Engineer: The target is an AraC family transcriptional regulator from Bacillota, possibly a single domain of it: MLKSMNEALDYIEAHLDGEIDNKELERITGTSIYHIRRMFSFLSGMSLGEYIRNRKLSNATFDLQHEGMNVTETAFKYGYESVDGFSRAFREWSGINPSEVKKNNMLKAFPKLSFQLKIQV

The starting binder is an antibody Fv: VH: EVKLVESGGDLVKPGGSLKLSCAASGFTFSSYVMSWVRQTPDKRLEWVATIYRSGRYTYYPDSVKGRFTISRDNAKNTLYLQMSSLKSEDTAMYYCARIKERDNSALDYWGQGTTVTVSS VL: DIELTQSPSSLTVTAGEKVTMSCKSSQSLLLGDNEKNYLTWYQQKPGQPPKLLIYWATTRYSGVPDRFTGSGSGRDFTLTISSVQAEDLAVYYCQNSLQHPRTFGAGTKLELK

Where do they meet?

Analyst: On a partly helical surface, mainly the target's Glu67 to Glu73 and a second stretch around Asn97 and Ser99. Binder residues carry HC or LC for heavy or light chain, and unmarked residues are the target's. Numbering is sequential along each chain. Structures and outcomes alike are computed predictions, with no assay behind them. Each step is compared with the reference, the best design so far.

Engineer: What happens with LC Asp33→Ser and LC Leu98→Met?

Analyst: The variant is a far poorer predicted binder. In the reference, LC Asp33 hydrogen-bonds to Asn97 and Ser99, including the latter's backbone. LC Leu98 rests against Thr72, while its backbone bonds to Asn70 and Thr72. Serine may not replace the carboxylate's network, but the variant has no reliable pose, so its contacts are unknown.

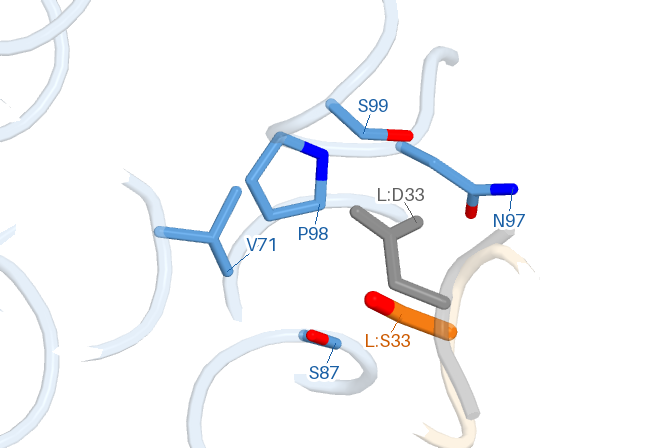
LC Asp33→Ser is overlaid on the reference pose near Asn97 and Ser99, with the old side chain gray, the new one orange and target residues blue. Each close-up shows one of several predicted models, with close polar atoms joined by dashes; the description keeps to bonds found in a majority of the models.

Engineer: And LC Asp33→Leu with LC Leu98→Phe?

Analyst: This is also a far poorer predicted binder, with no dependable placement. Leucine is roughly aspartate's shape, but its side chain cannot hydrogen-bond, which probably suits Asn97 and Ser99 badly. The effect of the ring at LC 98 cannot be separated from that.

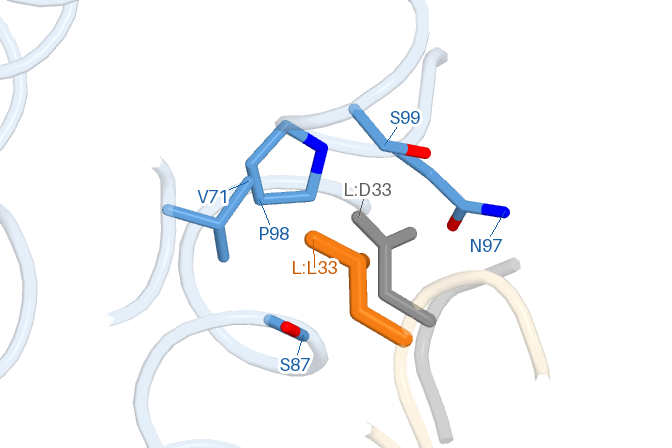
LC Asp33→Leu is overlaid on the reference pose beside Asn97, Pro98 and Ser99.

Engineer: What about LC Leu31→Val with LC Ser97→Ile?

Analyst: That gives a much poorer predicted binder. LC Leu31 lies against Val71 and Val83, a small hydrophobic patch, while LC Ser97 only grazes Asn70. Valine might fall short of the patch, or isoleucine might crowd a polar spot. The new pose is too uncertain to tell.

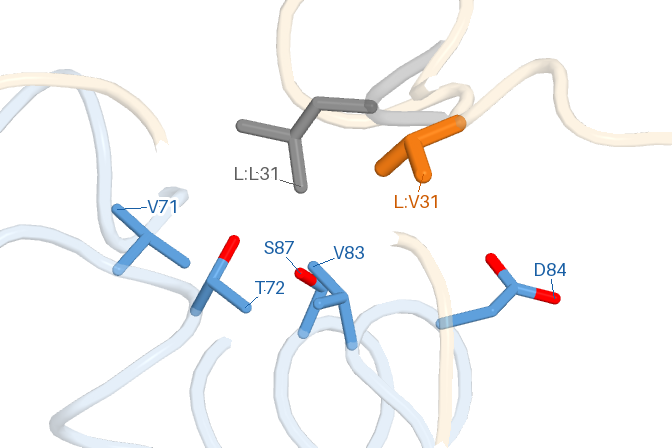
LC Leu31→Val is shown with Val71, Thr72 and Val83.

Engineer: How do HC Ser105→Val and LC Leu31→Phe fare?

Analyst: They make a far poorer predicted binder, again without a settled pose. Valine removes the hydroxyl from HC Ser105, which hydrogen-bonds to Asn70 in the reference. Phenylalanine keeps LC 31 hydrophobic, but its rigid ring may fit the two target valines less well.

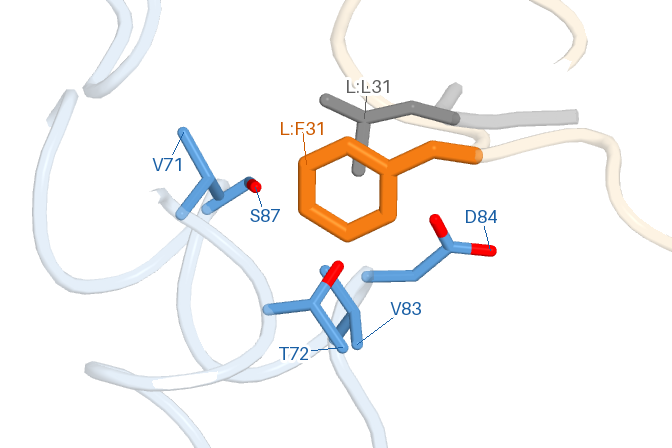
LC Leu31→Phe is superimposed on the reference pose near Val71 and Val83.

Engineer: Next is HC Ser105→Phe with LC Asn34→Lys.

Analyst: The result is a much poorer predicted binder that cannot be placed reliably. Asn70's small polar partner becomes a bulky ring, and LC Asn34, which sits against Ser99, becomes long and positively charged. Either mutation could disturb these contacts.

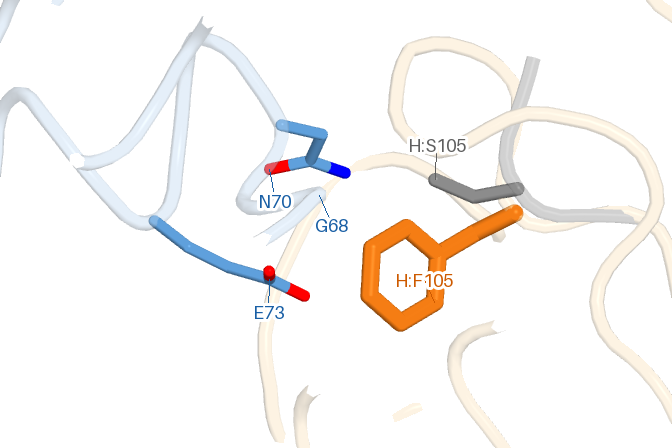
HC Ser105→Phe is overlaid on the reference pose near Gly68, Asn70 and Glu73.

Engineer: What do HC Ser31→Arg and LC Leu98→Phe do?

Analyst: The pair yields a far poorer predicted binder. HC Ser31 just brushes Lys103, and the arginine finds no lasting partner. LC Phe98 keeps the packing and backbone bond with Thr72, but not the bond to Asn70. The pose shifts, and HC Arg102 loses its contacts with Leu64 and Gly68. That may explain the drop, though neither mutation can be singled out.

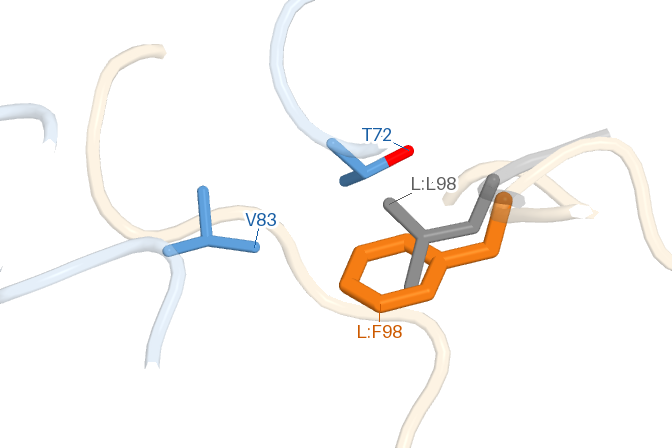
LC Leu98→Phe is shown with Thr72 and Val83.

Engineer: And HC Ser105→Tyr with LC Asp33→Met?

Analyst: That is a much poorer predicted binder, with an unresolved pose. Tyrosine keeps a hydroxyl but probably carries it too far out for serine's bond to Asn70. Methionine lacks the carboxylate that engages Asn97 and Ser99.

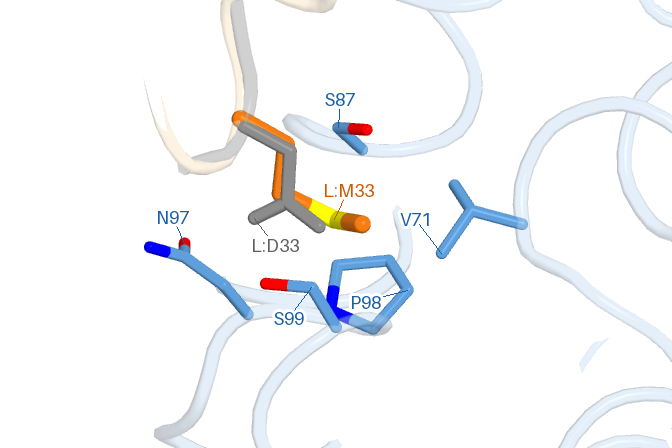
LC Asp33→Met is overlaid on the reference pose near Asn97 and Ser99.

Engineer: What about HC Arg102→Tyr with LC Arg102→Tyr?

Analyst: This is a better predicted binder, and it becomes the reference with both tyrosines. HC Arg102 bonds to the backbones of Leu64, Pro98, Ser99 and Val101, whereas HC Tyr102 lies against the target's Lys102. LC Arg102 forms a salt bridge with Glu73, whereas LC Tyr102 hydrogen-bonds to both Glu73 and Asn70.

A hydroxyl can donate and accept, which may suit that pair. Yet the bonds from HC Tyr57 to Lys77 and LC Asp33 to Asn97 also disappear, so contacts alone do not explain the gain.

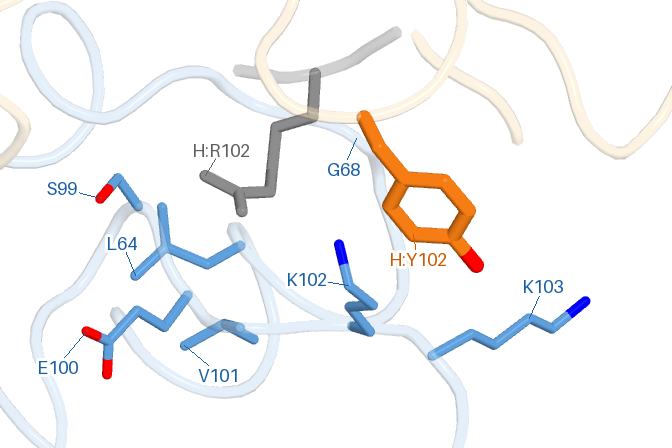
HC Arg102→Tyr is shown with Leu64, Ser99, Val101 and Lys102.

Engineer: How about HC Asn104→Glu with LC Gln99→Arg?

Analyst: It is a poorer predicted binder than the new reference. HC Asn104 skims Gly68, Met69 and Asn70, while glutamate settles against Asn70. LC Arg99 keeps glutamine's contact with Thr72 and adds Phe76. The extra packing does not explain the loss, though partly burying two new charges might.

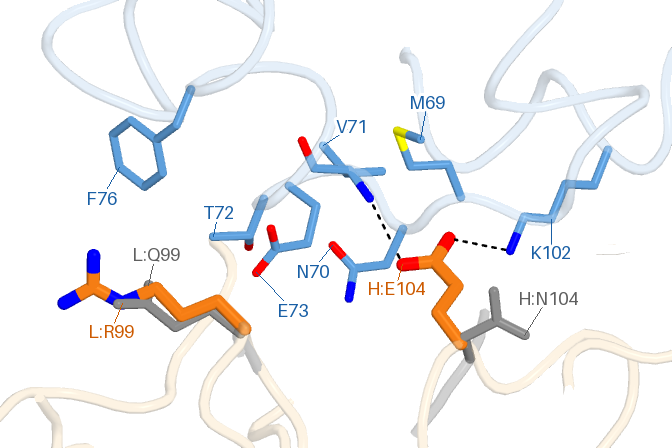
LC Gln99→Arg and HC Asn104→Glu are shown with Asn70, Thr72 and Phe76.

Engineer: What comes of HC Asp103→Glu and LC Asn34→Ile?

Analyst: A far poorer predicted binder. HC Asp103 lightly touches Ser99, while glutamate has no consistent contact. LC Ile34 stays against Ser99 and reaches Glu100, but neighboring LC Asp33 stops packing against Ser99. A branched hydrophobe may unsettle this polar corner, although the glutamate could also contribute.

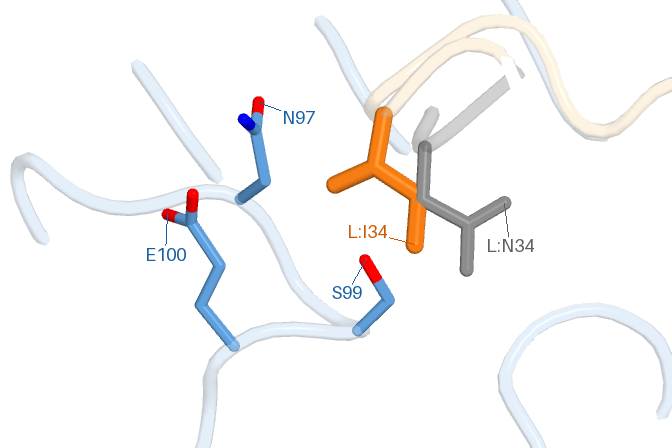
LC Asn34→Ile is shown with Asn97, Ser99 and Glu100.

Engineer: And HC Tyr57→Gln with LC Leu98→Phe?

Analyst: This step gives a better predicted binder, and both mutations join the reference. HC Tyr57 only leans on Glu67, whereas glutamine hydrogen-bonds to Asp63 and Lys77, plausibly donating to the acid and accepting from the amine. LC Leu98 by now just grazes Asn70 and Thr72, while phenylalanine restores packing and a backbone bond with Thr72. LC Asp33 regains its bond to Asn97, and LC Gln99 loses its packing against Thr72. LC Phe98 also appears in two much poorer variants, so any benefit may depend on its surroundings.

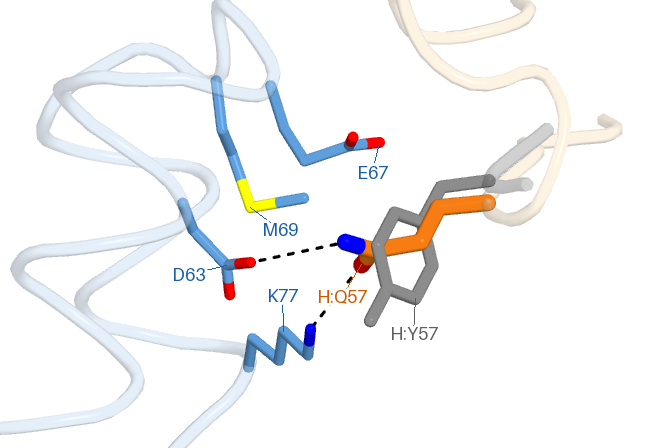
HC Tyr57→Gln is shown with Asp63, Glu67 and Lys77.

Engineer: What about HC Ser105→Gln with LC Phe98→Lys?

Analyst: They produce a poorer predicted binder. The bonds from HC Ser105 to Asn70 and LC Phe98 to Thr72 give way to glancing contacts. HC Tyr52 also loses its hold on Glu73. These losses apparently outweigh new contacts from HC Tyr52 to Gly68, LC Gln99 to Thr72 and LC His100's backbone to Glu73.

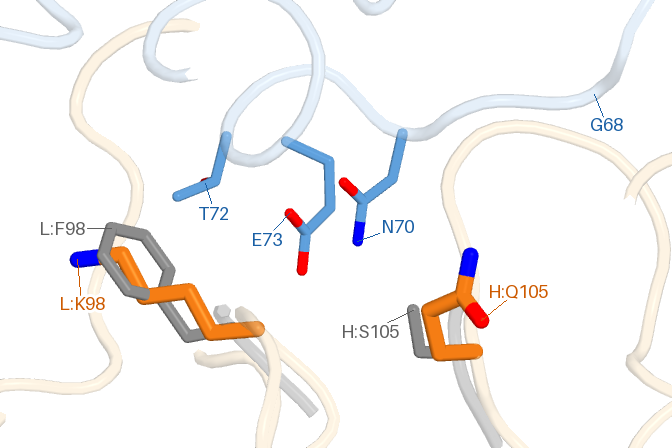
LC Phe98→Lys and HC Ser105→Gln are shown with Asn70, Thr72 and Glu73.

Engineer: How do LC Leu31→Trp and LC Asp33→Tyr fare?

Analyst: The variant is a far poorer predicted binder, lacking a trustworthy pose. Tryptophan may be too large for leucine's place against Val71, and tyrosine is unlikely to reproduce aspartate's bonds to Asn97 and Ser99.

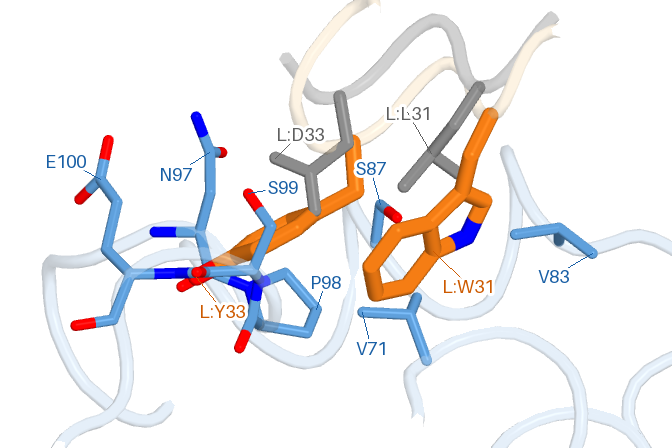
LC Asp33→Tyr and LC Leu31→Trp are overlaid on the reference pose near Val71, Asn97 and Ser99.

Engineer: And HC Tyr102→Arg with LC Tyr61→Ala?

Analyst: That is a poorer predicted binder. In this reference, HC Tyr102 rests against Lys102 and bonds to Lys103's backbone, while the restored arginine finds no stable partner. HC Tyr52's packing against Glu73 and HC Arg53's bond to Gln65's backbone also go. Neither residue at LC 61 holds a target contact, which suggests HC 102 matters more, though alanine could act indirectly.

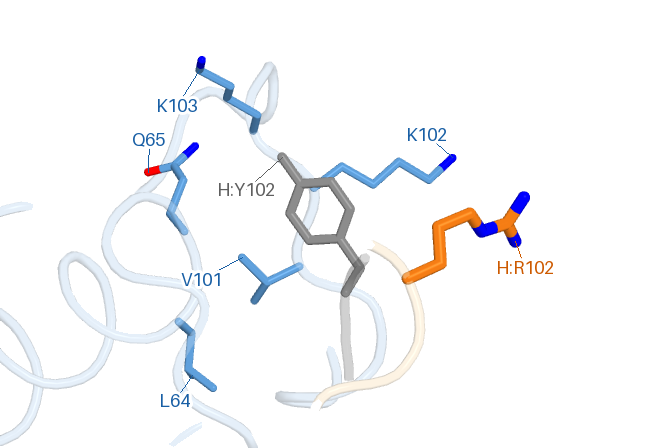
HC Tyr102→Arg is shown with Gln65, Lys102 and Lys103.

Engineer: Which design is best overall?

Analyst: The one carrying HC Tyr57→Gln, HC Arg102→Tyr, LC Leu98→Phe and LC Arg102→Tyr. It is a far better predicted binder than the start, with a confidently modelled interface: VH: EVKLVESGGDLVKPGGSLKLSCAASGFTFSSYVMSWVRQTPDKRLEWVATIYRSGRQTYYPDSVKGRFTISRDNAKNTLYLQMSSLKSEDTAMYYCARIKEYDNSALDYWGQGTTVTVSS VL: DIELTQSPSSLTVTAGEKVTMSCKSSQSLLLGDNEKNYLTWYQQKPGQPPKLLIYWATTRYSGVPDRFTGSGSGRDFTLTISSVQAEDLAVYYCQNSFQHPYTFGAGTKLELK

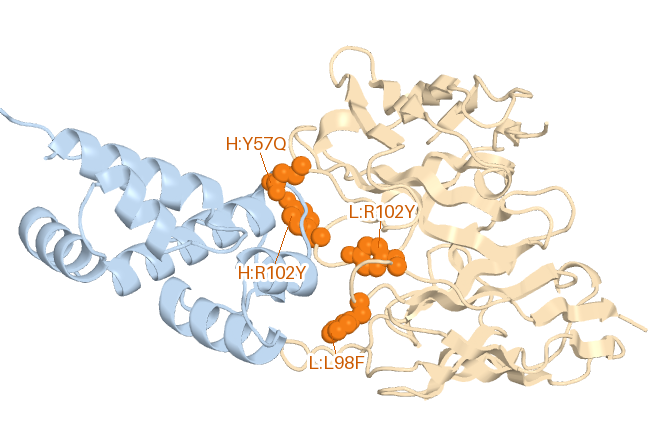
The final complex shows the target in pale blue, the binder in pale orange and the mutated side chains as orange spheres.

Engineer: So what does this target want?

Analyst: The predictions favor well-placed hydrogen-bonding groups. HC Tyr52, HC Arg53 and HC Ser54, never varied here, hold the stretch around Glu67, with an amide at HC 57 bridging Asp63 and Lys77. Asn70 pairs with a small hydroxyl side chain at HC 105 and tyrosine at LC 102, which shares Glu73 with HC Tyr52 and LC His100. Around Asn97 and Ser99, they favor aspartate at LC 33 beside LC Asn34. For packing, they favor leucine at LC 31 against Val71, phenylalanine at LC 98 against Thr72 and tyrosine at HC 102 against Lys102.

They disfavor replacing LC Asp33 or LC Asn34, resizing LC Leu31, enlarging HC Ser105 and adding charges around Asn70 and Thr72. Every step changes two residues, so each single-position preference remains an inference.